User: A tyrosine in a loop of the target, an IS110 family transposase from Hyphomicrobiales, meets both chains of this antibody Fv.

Target: MTTGDRPELKPVNVGAAAIDIGSKMHMAAVNPACTDIPVRTFGTFTEDLHHLTDWFKACGVTSVAMESTGVYWIPVYEILEQRGFEVILVNARYAKNVPGRKSDVSDAAWLRQLHSYGLLRGSF

Starting design: VH: QVQLQQSGPELVRPGVSVKISCKGSGYIYKRDIIHWVKQSHAKSLEWIGVFTLLIDKINYNQKFKGRATMTVDKSSSTAYMELARLTSEDSAIYYCARVVADIGSSKISEYWGQGTSVTVSS VL: DIVLTQSPASLAVSLGQRATISCRASESLEKSDIEYLNWFQQKPGQPPKLLISAGDDRQSGVPARFIGSGSGTDFSLNIHPVEEDDTAMYFCQQDYDDPFTFGGGTKLEIK

Here is the predicted structure of the unmutated complex.
């Protein structure tokens, strides 16, 4: 029985993930359907980034969004590319200005959400 | 000390172009970022643009877009910046810089060329 | 464009004393735990040299007496104790947003 068939918005990109780049740690977000802890922090050293990308693989991630502010994203981009992930670079100001963000959502989770709905352009 | 070698001084008439080279002593790596910076009257610093080699992307300061052209020849480890339609306001020292972000820290490695003096005389 | 306002424009400091240079940004330079504010030293006749990245991260080979601090819109560079070799121009620079911009510079002299 179809009980009030309302179309739901579907993610275009179910394998979407995002990383919020930091100097001491990175915050990464994956599809909440993959895990009961969809937002995790990782260290910034090479070993930590391999743990992050292992987690992405385990969660079925195919495409990663990150902001291209400054230069600190570059080593992360290189490792993601080496591990076979598509990487979408976005301008931080654009992502910040997209309306509809809930106040309790981390930057990484918000960026992943935008990516999952196909709302990010390779603007950078 | 870091060895970025820029081409020599230029004295030119208004309306022409100059092409400044910036050669590194090592191999250009995919992770390198190349900046070009103008310094007028030995004080005021102005960013011209950045070439992000990892993604093959150039971003110009809008003030210079359409006049400045940045390129890189990886085989010779040389970056270039060409500035067209020069006026006396373009008389300045022009610097190149190579920037490499270090994994695991917020430290960066940054190396500057010695500068190229451009003088535009009427 | 993000405007960086440095003060003072010129500073004369006795050997061994403290020099303090401020940089105020027209908007916040903070993203995540990173302050996108860099400090450069330029000695006479030389190119700029990066001293401090990310607000407070001293680069390799830079003496510990150079200390960057601040967050958001208000940043400072402290030099203590000041040595003769510190005679230079000092610039703050932001790499938060295009176009990247520099402060107007502060001339430090040792009196």
């Amino acid at each position: 029985m179809t009980t009030g068939d309302r179309p739901e918005l579907k993610p275009v990109n179910v394998g979407a993930a995002a990383i919020d780049i930091g100097s001491k740690m990175h915050m990464a977000a994956v599809n909440p359907a993959c895990t009961d802890i969809p937002v995790r922090t990782f260290g910034t050293f090479t070993e930590d980034l391999h743990h992050l990308t292992d987690w992405f693989k385990a969660c079925g991630v195919t495409s990663v969004a990150m902001e291209s502010t400054g230069v600190y994203w570059i080593p992360v981009y290189e490792i993601l590319e080496q591990r076979g992930f598509e990487v979408i670079l976005v301008n931080a100001r654009y992502a910040k200005n997209v309306p509809g963000r809930k106040s309790d959502v981390s930057d990484a989770a918000w960026l992943r959400q935008l990516h999952s709905y196909g709302l990010l352009r390779g603007s950078f | 000390q870091v060895q970025l070698q820029q081409s020599g001084p230029e004295l030119v008439r208004p309306g022409v172009s100059v092409k400044i080279s910036c050669k590194g002593s090592g191999y250009i790596y995919k992770r390198d970022i190349i900046h070009w910076v103008k310094q007028s009257h030995a004080k005021s610093l102005e960013w011209i643009g950045v070439f992000t080699l990892l993604i093959d992307k150039i971003n110009y300061n809008q003030k210079f877009k359409g006049r400045a052209t940045m390129t890189v020849d990886k085989s010779s480890s040389t970056a270039y910046m060409e500035l067209a339609r020069l006026t006396s306001e373009d008389s300045a020292i022009y610097y190149c810089a190579r920037v490499v972000a270090d994994i695991g820290s917020s430290k960066i490695s940054e190396y500057w060329g010695q500068g190229t003096s451009v003088t535009v005389s009427s | 464009d993000i405007v960086l306002t440095q003060s003072p424009a010129s500073l004369a400091v006795s050997l061994g004393q403290r020099a303090t240079i401020s940089c105020r940004a027209s908007e916040s330079l903070e993203k995540s735990d990173i302050e996108y504010l860099n400090w450069f030293q330029q000695k006479p006749g030389q190119p700029p040299k990066l001293l401090i990245s990310a607000g407070d991260d001293r680069q390799s080979g830079v003496p510990a007496r150079f200390i960057g601090s601040g967050s958001g819109t208000d940043f400072s560079l402290n030099i203590h104790p000041v040595e003769e070799d510190d005679t230079a121009m000092y610039f703050c620079q932001q790499d938060y947003d295009d176009p990247f911009t520099f402060g107007g510079g502060t001339k430090l002299e040792i009196k």

How does the antibody sit on it?

Expert: All structures and binding effects here are computed, not measured. HC and LC mark the antibody's heavy and light chains, each numbered sequentially; residues with neither label are the target's. That tyrosine is Tyr72. The HC covers the hydrophobic surface from Val71 to Tyr77, while the LC meets Asp20 through Lys24, plus Glu67 and Arg93.

User: What happens with HC I55L and LC D33S?

Expert: HC Ile55 in CDR-H2 rests on Tyr77 and Leu89, and LC Asp33 in CDR-L1 hydrogen-bonds to Ser23 and the Lys24 backbone. The design ranks far worse than the start. Leucine trades Tyr77 for Trp73 and Phe124, and the shorter serine loses the hydrogen bonds. Either change could be responsible.

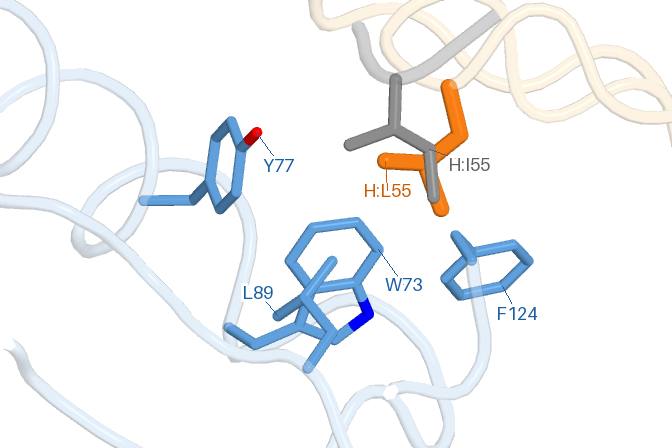
HC I55L, with the old side chain gray, the new one orange, and target Trp73, Tyr77, Leu89 and Phe124 blue. The close-ups each come from a single predicted structure, whose polar contacts are dashed; the discussion ignores those that don't recur across predictions.

User: And LC S32K with LC Y36Q?

Expert: In CDR-L1, LC Ser32 hydrogen-bonds to Asp20 and the Ile21 backbone, while LC Tyr36 lies against Thr69, Gly70 and Tyr72. This pair comes out far behind in the prediction. Lysine makes contact without those bonds, and glutamine keeps only Thr69, so both polar fit and aromatic packing probably suffer.

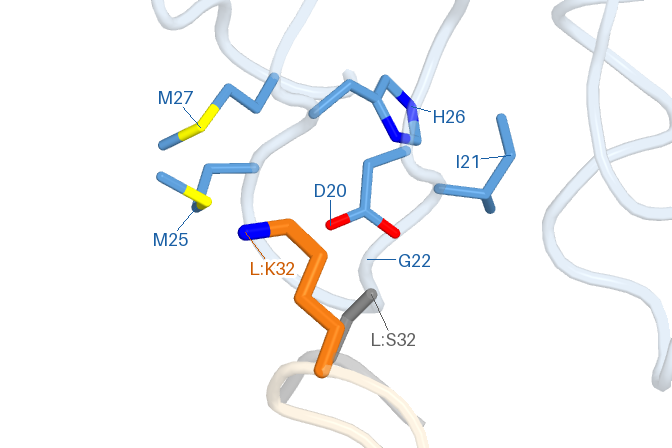
LC S32K beside target Asp20, Ile21 and Gly22.

User: What about HC S106L?

Expert: HC Ser106 in CDR-H3 touches Tyr72 and hydrogen-bonds to it through its own backbone. The mutation ranks better and is carried forward. Leucine keeps both interactions and also reaches Ser23, plausibly burying more surface.

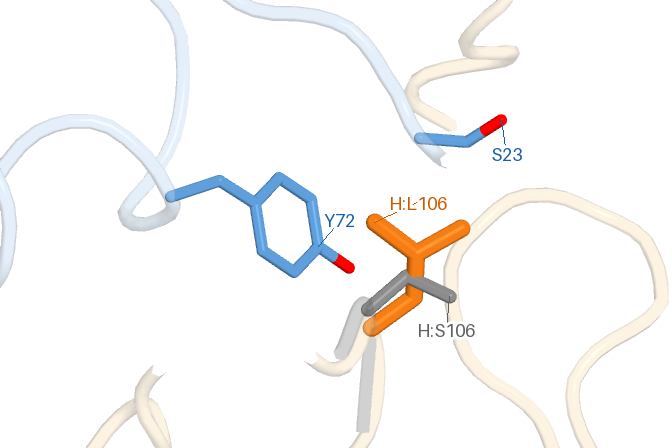
HC S106L with target Ser23 and Tyr72.

User: How does HC T52I fare?

Expert: HC Thr52 in CDR-H2 sits against Trp73. The result is about level with the best design so far, so threonine stays. Isoleucine adds contact with Phe124, apparently to little effect.

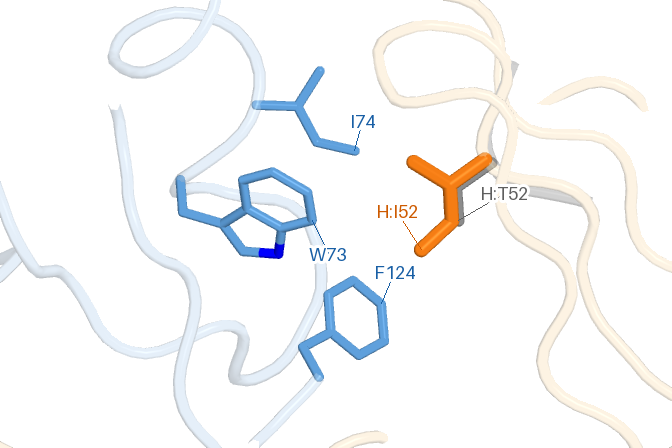
HC T52I near target Trp73, Ile74 and Phe124.

User: And LC K31G with LC D95K?

Expert: LC Lys31 in CDR-L1 forms salt bridges with Asp20 and Glu67; LC Asp95 in CDR-L3 shares a backbone hydrogen bond with Gly70. This design ranks far worse. Its placement is too uncertain to read contacts from. Glycine cannot supply those bridges, a likely cost, though the charge reversal may also matter.

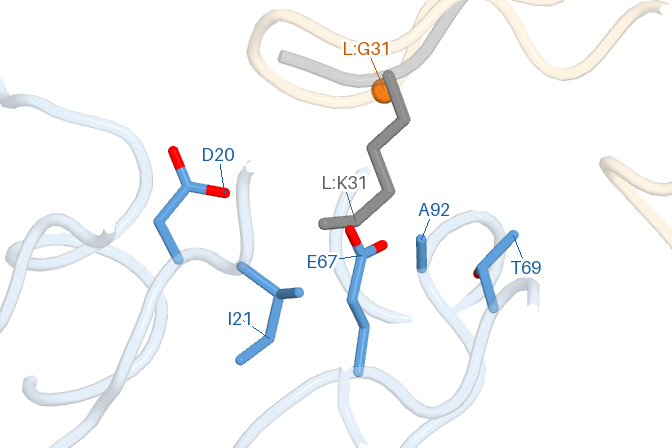
LC K31G with target Asp20, Glu67, Thr69 and Ala92.

User: What does LC E27R do?

Expert: LC Glu27 in CDR-L1 makes a salt bridge with Arg93. The mutation comes out behind in the prediction. It puts two positive charges close together, presumably turning attraction into repulsion.

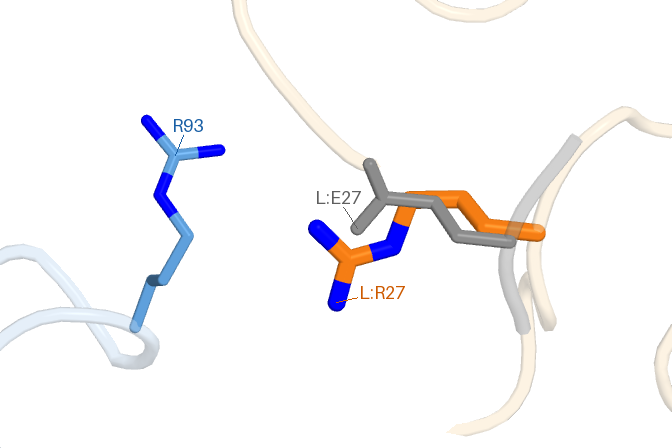
LC E27R beside target Arg93.

User: How about HC D56N with HC V100T?

Expert: Neither HC Asp56 in CDR-H2 nor HC Val100 in CDR-H3 touches the target consistently. The pair comes out ahead in the prediction, and both are kept. The new residues make no stable contact either, so the contacts leave this gain unexplained.

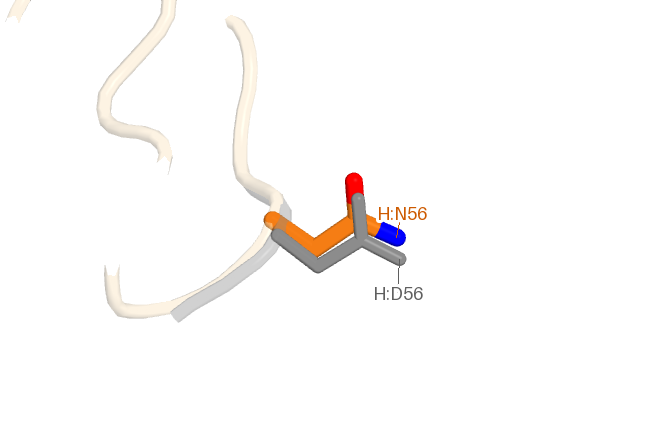
HC D56N, with no target residue close enough to draw.

User: And HC A101M?

Expert: HC Ala101 in CDR-H3 nestles against Val71 and Pro75. Methionine ranks far worse. It adds Tyr72, but HC Gly104 loses its backbone bond with Thr44 and HC Ile103 leaves Phe45, suggesting that the bulk displaces the loop.

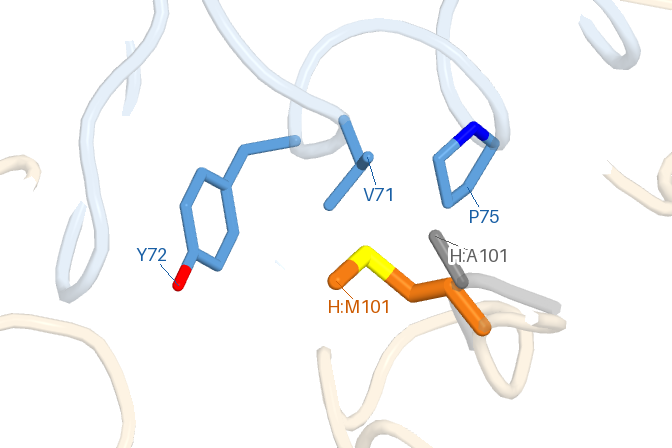
HC A101M among target Val71, Tyr72 and Pro75.

User: What comes of HC L106R with LC D33E?

Expert: HC Leu106 lies on Ser23 and Tyr72, and LC Asp33 hydrogen-bonds to the side chain and backbone of Ser23. The prediction puts this behind the best design so far. Arginine keeps leucine's partners, but glutamate only grazes Ser23. It may be too long for those bonds, although its effect is not isolated.

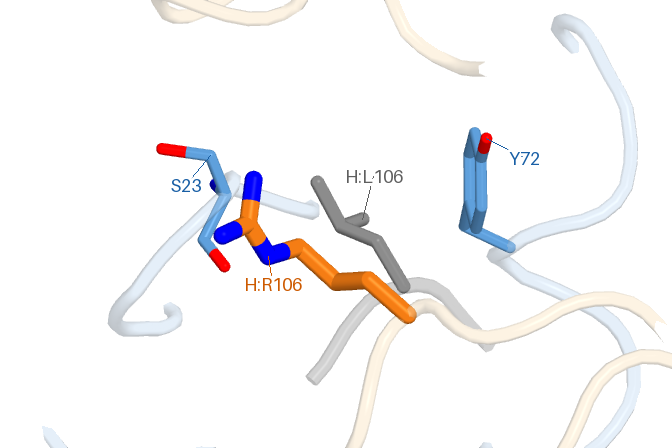
HC L106R with target Ser23 and Tyr72.

User: And HC G104D?

Expert: HC Gly104 in CDR-H3 bonds backbone to backbone with Thr44. The design ranks worse. Aspartate touches Phe45 and hydrogen-bonds to Thr46, but the Thr44 bond disappears. Glycine may permit a loop shape worth more than the new bonds.

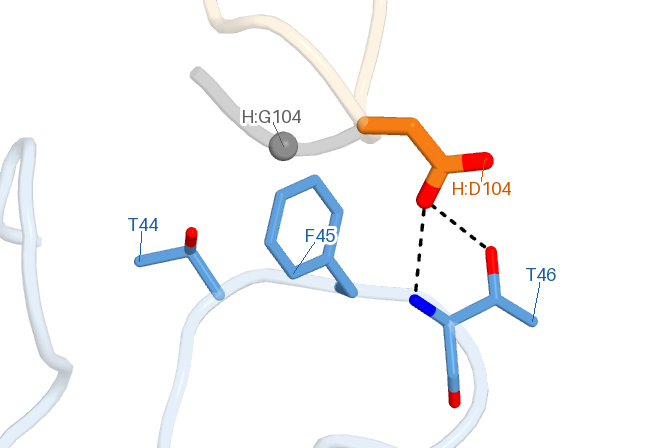
HC G104D beside target Thr44, Phe45 and Thr46.

User: What about HC I33T with HC L54I?

Expert: HC Ile33 in CDR-H1 contacts Val71 and Ile74; HC Leu54 in CDR-H2 contacts Ile74, Tyr77 and Glu78. Together the mutations rank better and are carried forward. Threonine makes only faint contact, while the new isoleucine adds Trp73 and HC Val99 now meets Val71. The hydrophobic patch may fit more snugly, but neither mutation can be credited alone.

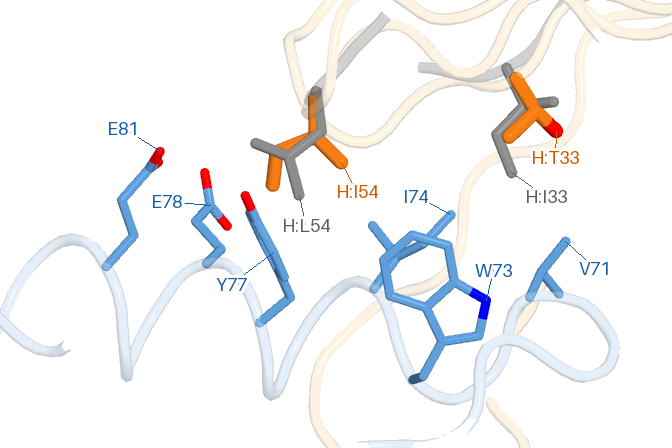
HC L54I and HC I33T with target Val71, Trp73, Ile74, Tyr77 and Glu78.

User: And HC T52I combined with HC D102T?

Expert: HC Thr52 still rests on Trp73, and HC Asp102 in CDR-H3 just brushes Pro75. The ranking is essentially unchanged, and neither is kept. Isoleucine again adds Phe124, and the new threonine stays marginal, suggesting some tolerance at both positions.

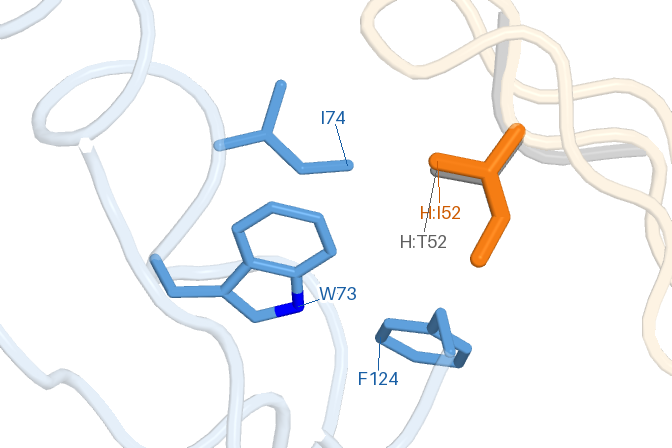
HC T52I with target Trp73, Ile74 and Phe124.

User: How do HC K30I and HC I54H fare?

Expert: HC Lys30 in CDR-H1 forms a salt bridge with Glu81, and HC Ile54 spans Trp73, Ile74, Tyr77 and Glu78. They come out far behind in the prediction. The bridge is gone, and histidine hydrogen-bonds to Glu81 but retains only Tyr77 of the old partners. That bond probably cannot repay the losses.

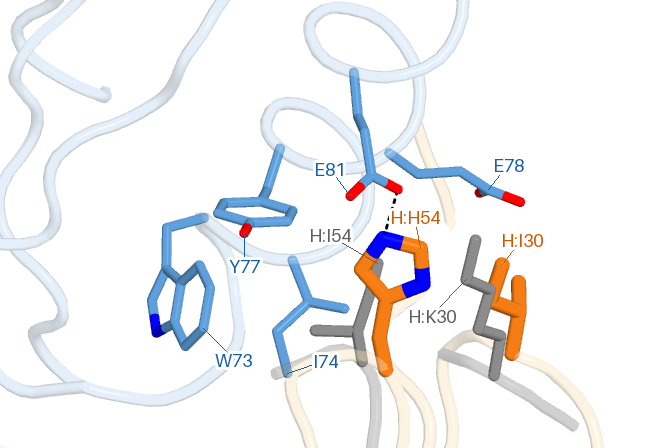
HC I54H and HC K30I with target Trp73, Ile74, Tyr77, Glu78 and Glu81.

User: What about HC A101K with LC S32I?

Expert: HC Ala101 touches Val71 and Pro75, while LC Ser32 bonds to Asp20 and Ile21. This ranks far worse than the best design so far. Lysine reaches Tyr72, as methionine did, and isoleucine meets Asp20 and Met25 without hydrogen bonds. Crowding and lost polar pairing are both plausible causes.

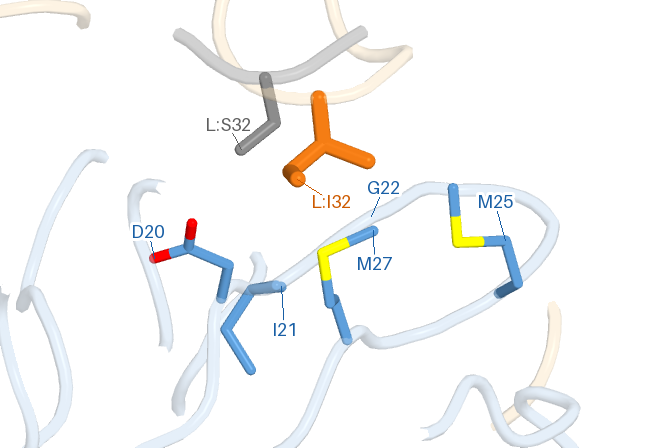
LC S32I near target Asp20, Ile21 and Met25.

User: And HC R31M with LC S32L?

Expert: HC Arg31 in CDR-H1 touches Ile74 and forms a salt bridge with Glu78; LC Ser32 holds Asp20 and Ile21. The design comes out behind in the prediction. Methionine adds Pro75, and leucine reaches Met25 and Met27, but nonpolar contact seems a poor replacement for the old polar interactions, even with HC Lys30 now bridging to Glu78.

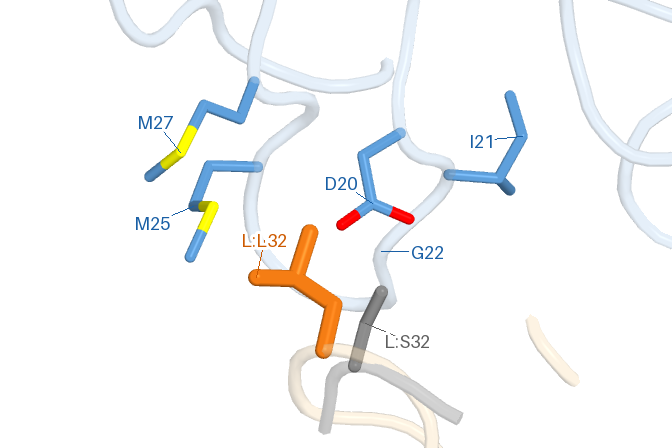
LC S32L near target Asp20, Gly22, Met25 and Met27.

User: What happens with HC S105T and LC D95W?

Expert: HC Ser105 in CDR-H3 hydrogen-bonds to the Ser23 backbone, and LC Asp95 has its backbone bond with Gly70. The pair ranks worse. Both bonds vanish as threonine skims Tyr72 and tryptophan settles on Val71, perhaps because the larger side chains shift their loops.

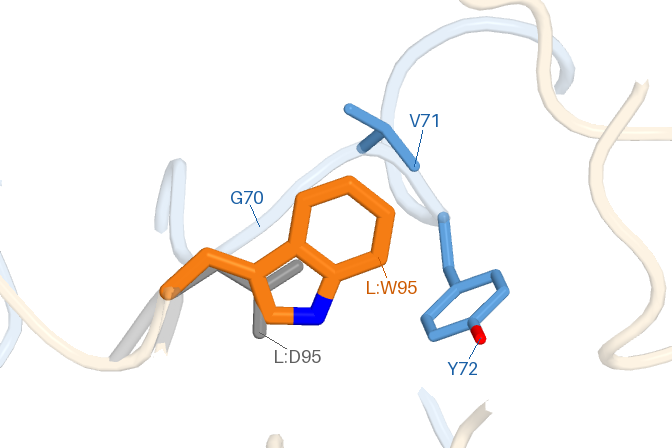
LC D95W with target Gly70, Val71 and Tyr72.

User: And HC T52Q with LC A54R?

Expert: HC Thr52 contacts Trp73, while LC Ala54 in CDR-L2 hardly reaches Tyr72. In the prediction, this design comes out behind. Arginine now lies against Tyr72, but glutamine nearly loses Trp73. That loss may be the cost, though arginine could contribute.

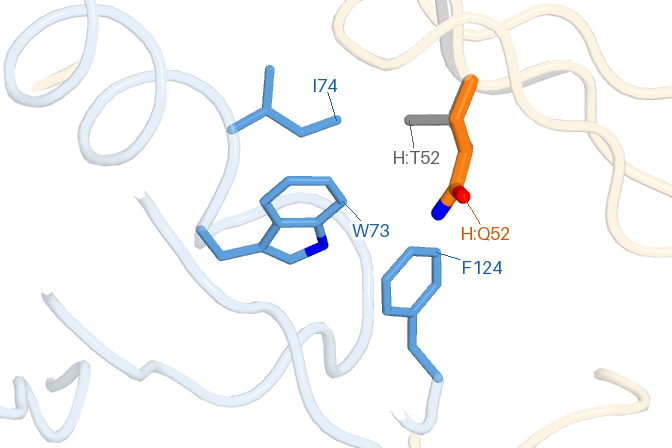
HC T52Q near target Trp73, Ile74 and Phe124.

User: Which design is best overall?

Expert: The one carrying HC I33T, L54I, D56N, V100T and S106L, with the LC unchanged. It ranks far better than the start, and its interface is predicted with confidence.

Final design: VH: QVQLQQSGPELVRPGVSVKISCKGSGYIYKRDTIHWVKQSHAKSLEWIGVFTLIINKINYNQKFKGRATMTVDKSSSTAYMELARLTSEDSAIYYCARVTADIGSLKISEYWGQGTSVTVSS VL: DIVLTQSPASLAVSLGQRATISCRASESLEKSDIEYLNWFQQKPGQPPKLLISAGDDRQSGVPARFIGSGSGTDFSLNIHPVEEDDTAMYFCQQDYDDPFTFGGGTKLEIK

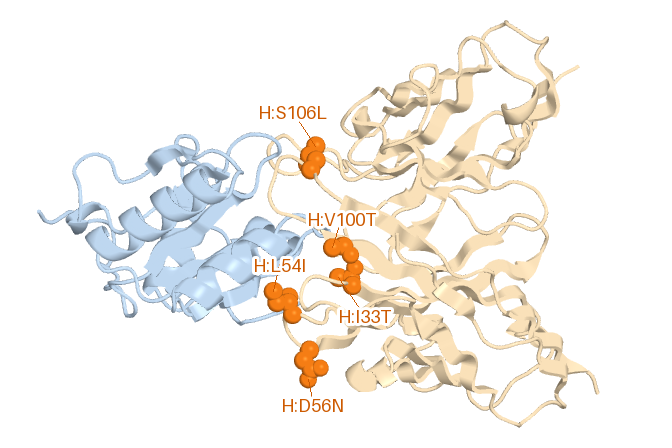
The whole final complex, target pale blue and binder pale orange, with side chains that differ from the start as orange spheres.

User: What does this target want from a binder?

Expert: The predictions favor aliphatic side chains on its hydrophobic surface: HC Ile54 and HC Ile55 on Trp73 and Tyr77, and HC Leu106 alongside the aromatic LC Tyr36 on Tyr72. They favor small residues at HC Ala101 and HC Gly104, where single mutations add contacts yet rank worse.

Around that core, they favor complementary charges: LC Glu27 for Arg93, LC Lys31 for Asp20 and Glu67, and HC Lys30 and HC Arg31 for Glu81 and Glu78. Short hydrogen-bonding residues, LC Ser32 and LC Asp33, suit Asp20 through Ser23. Of these polar positions, only LC Glu27 is tested alone, so the others are less certain.

For predicted binding, avoid a positive charge facing Arg93, bulk at the small CDR-H3 positions, and trading hydrogen bonds or salt bridges for extra nonpolar contact.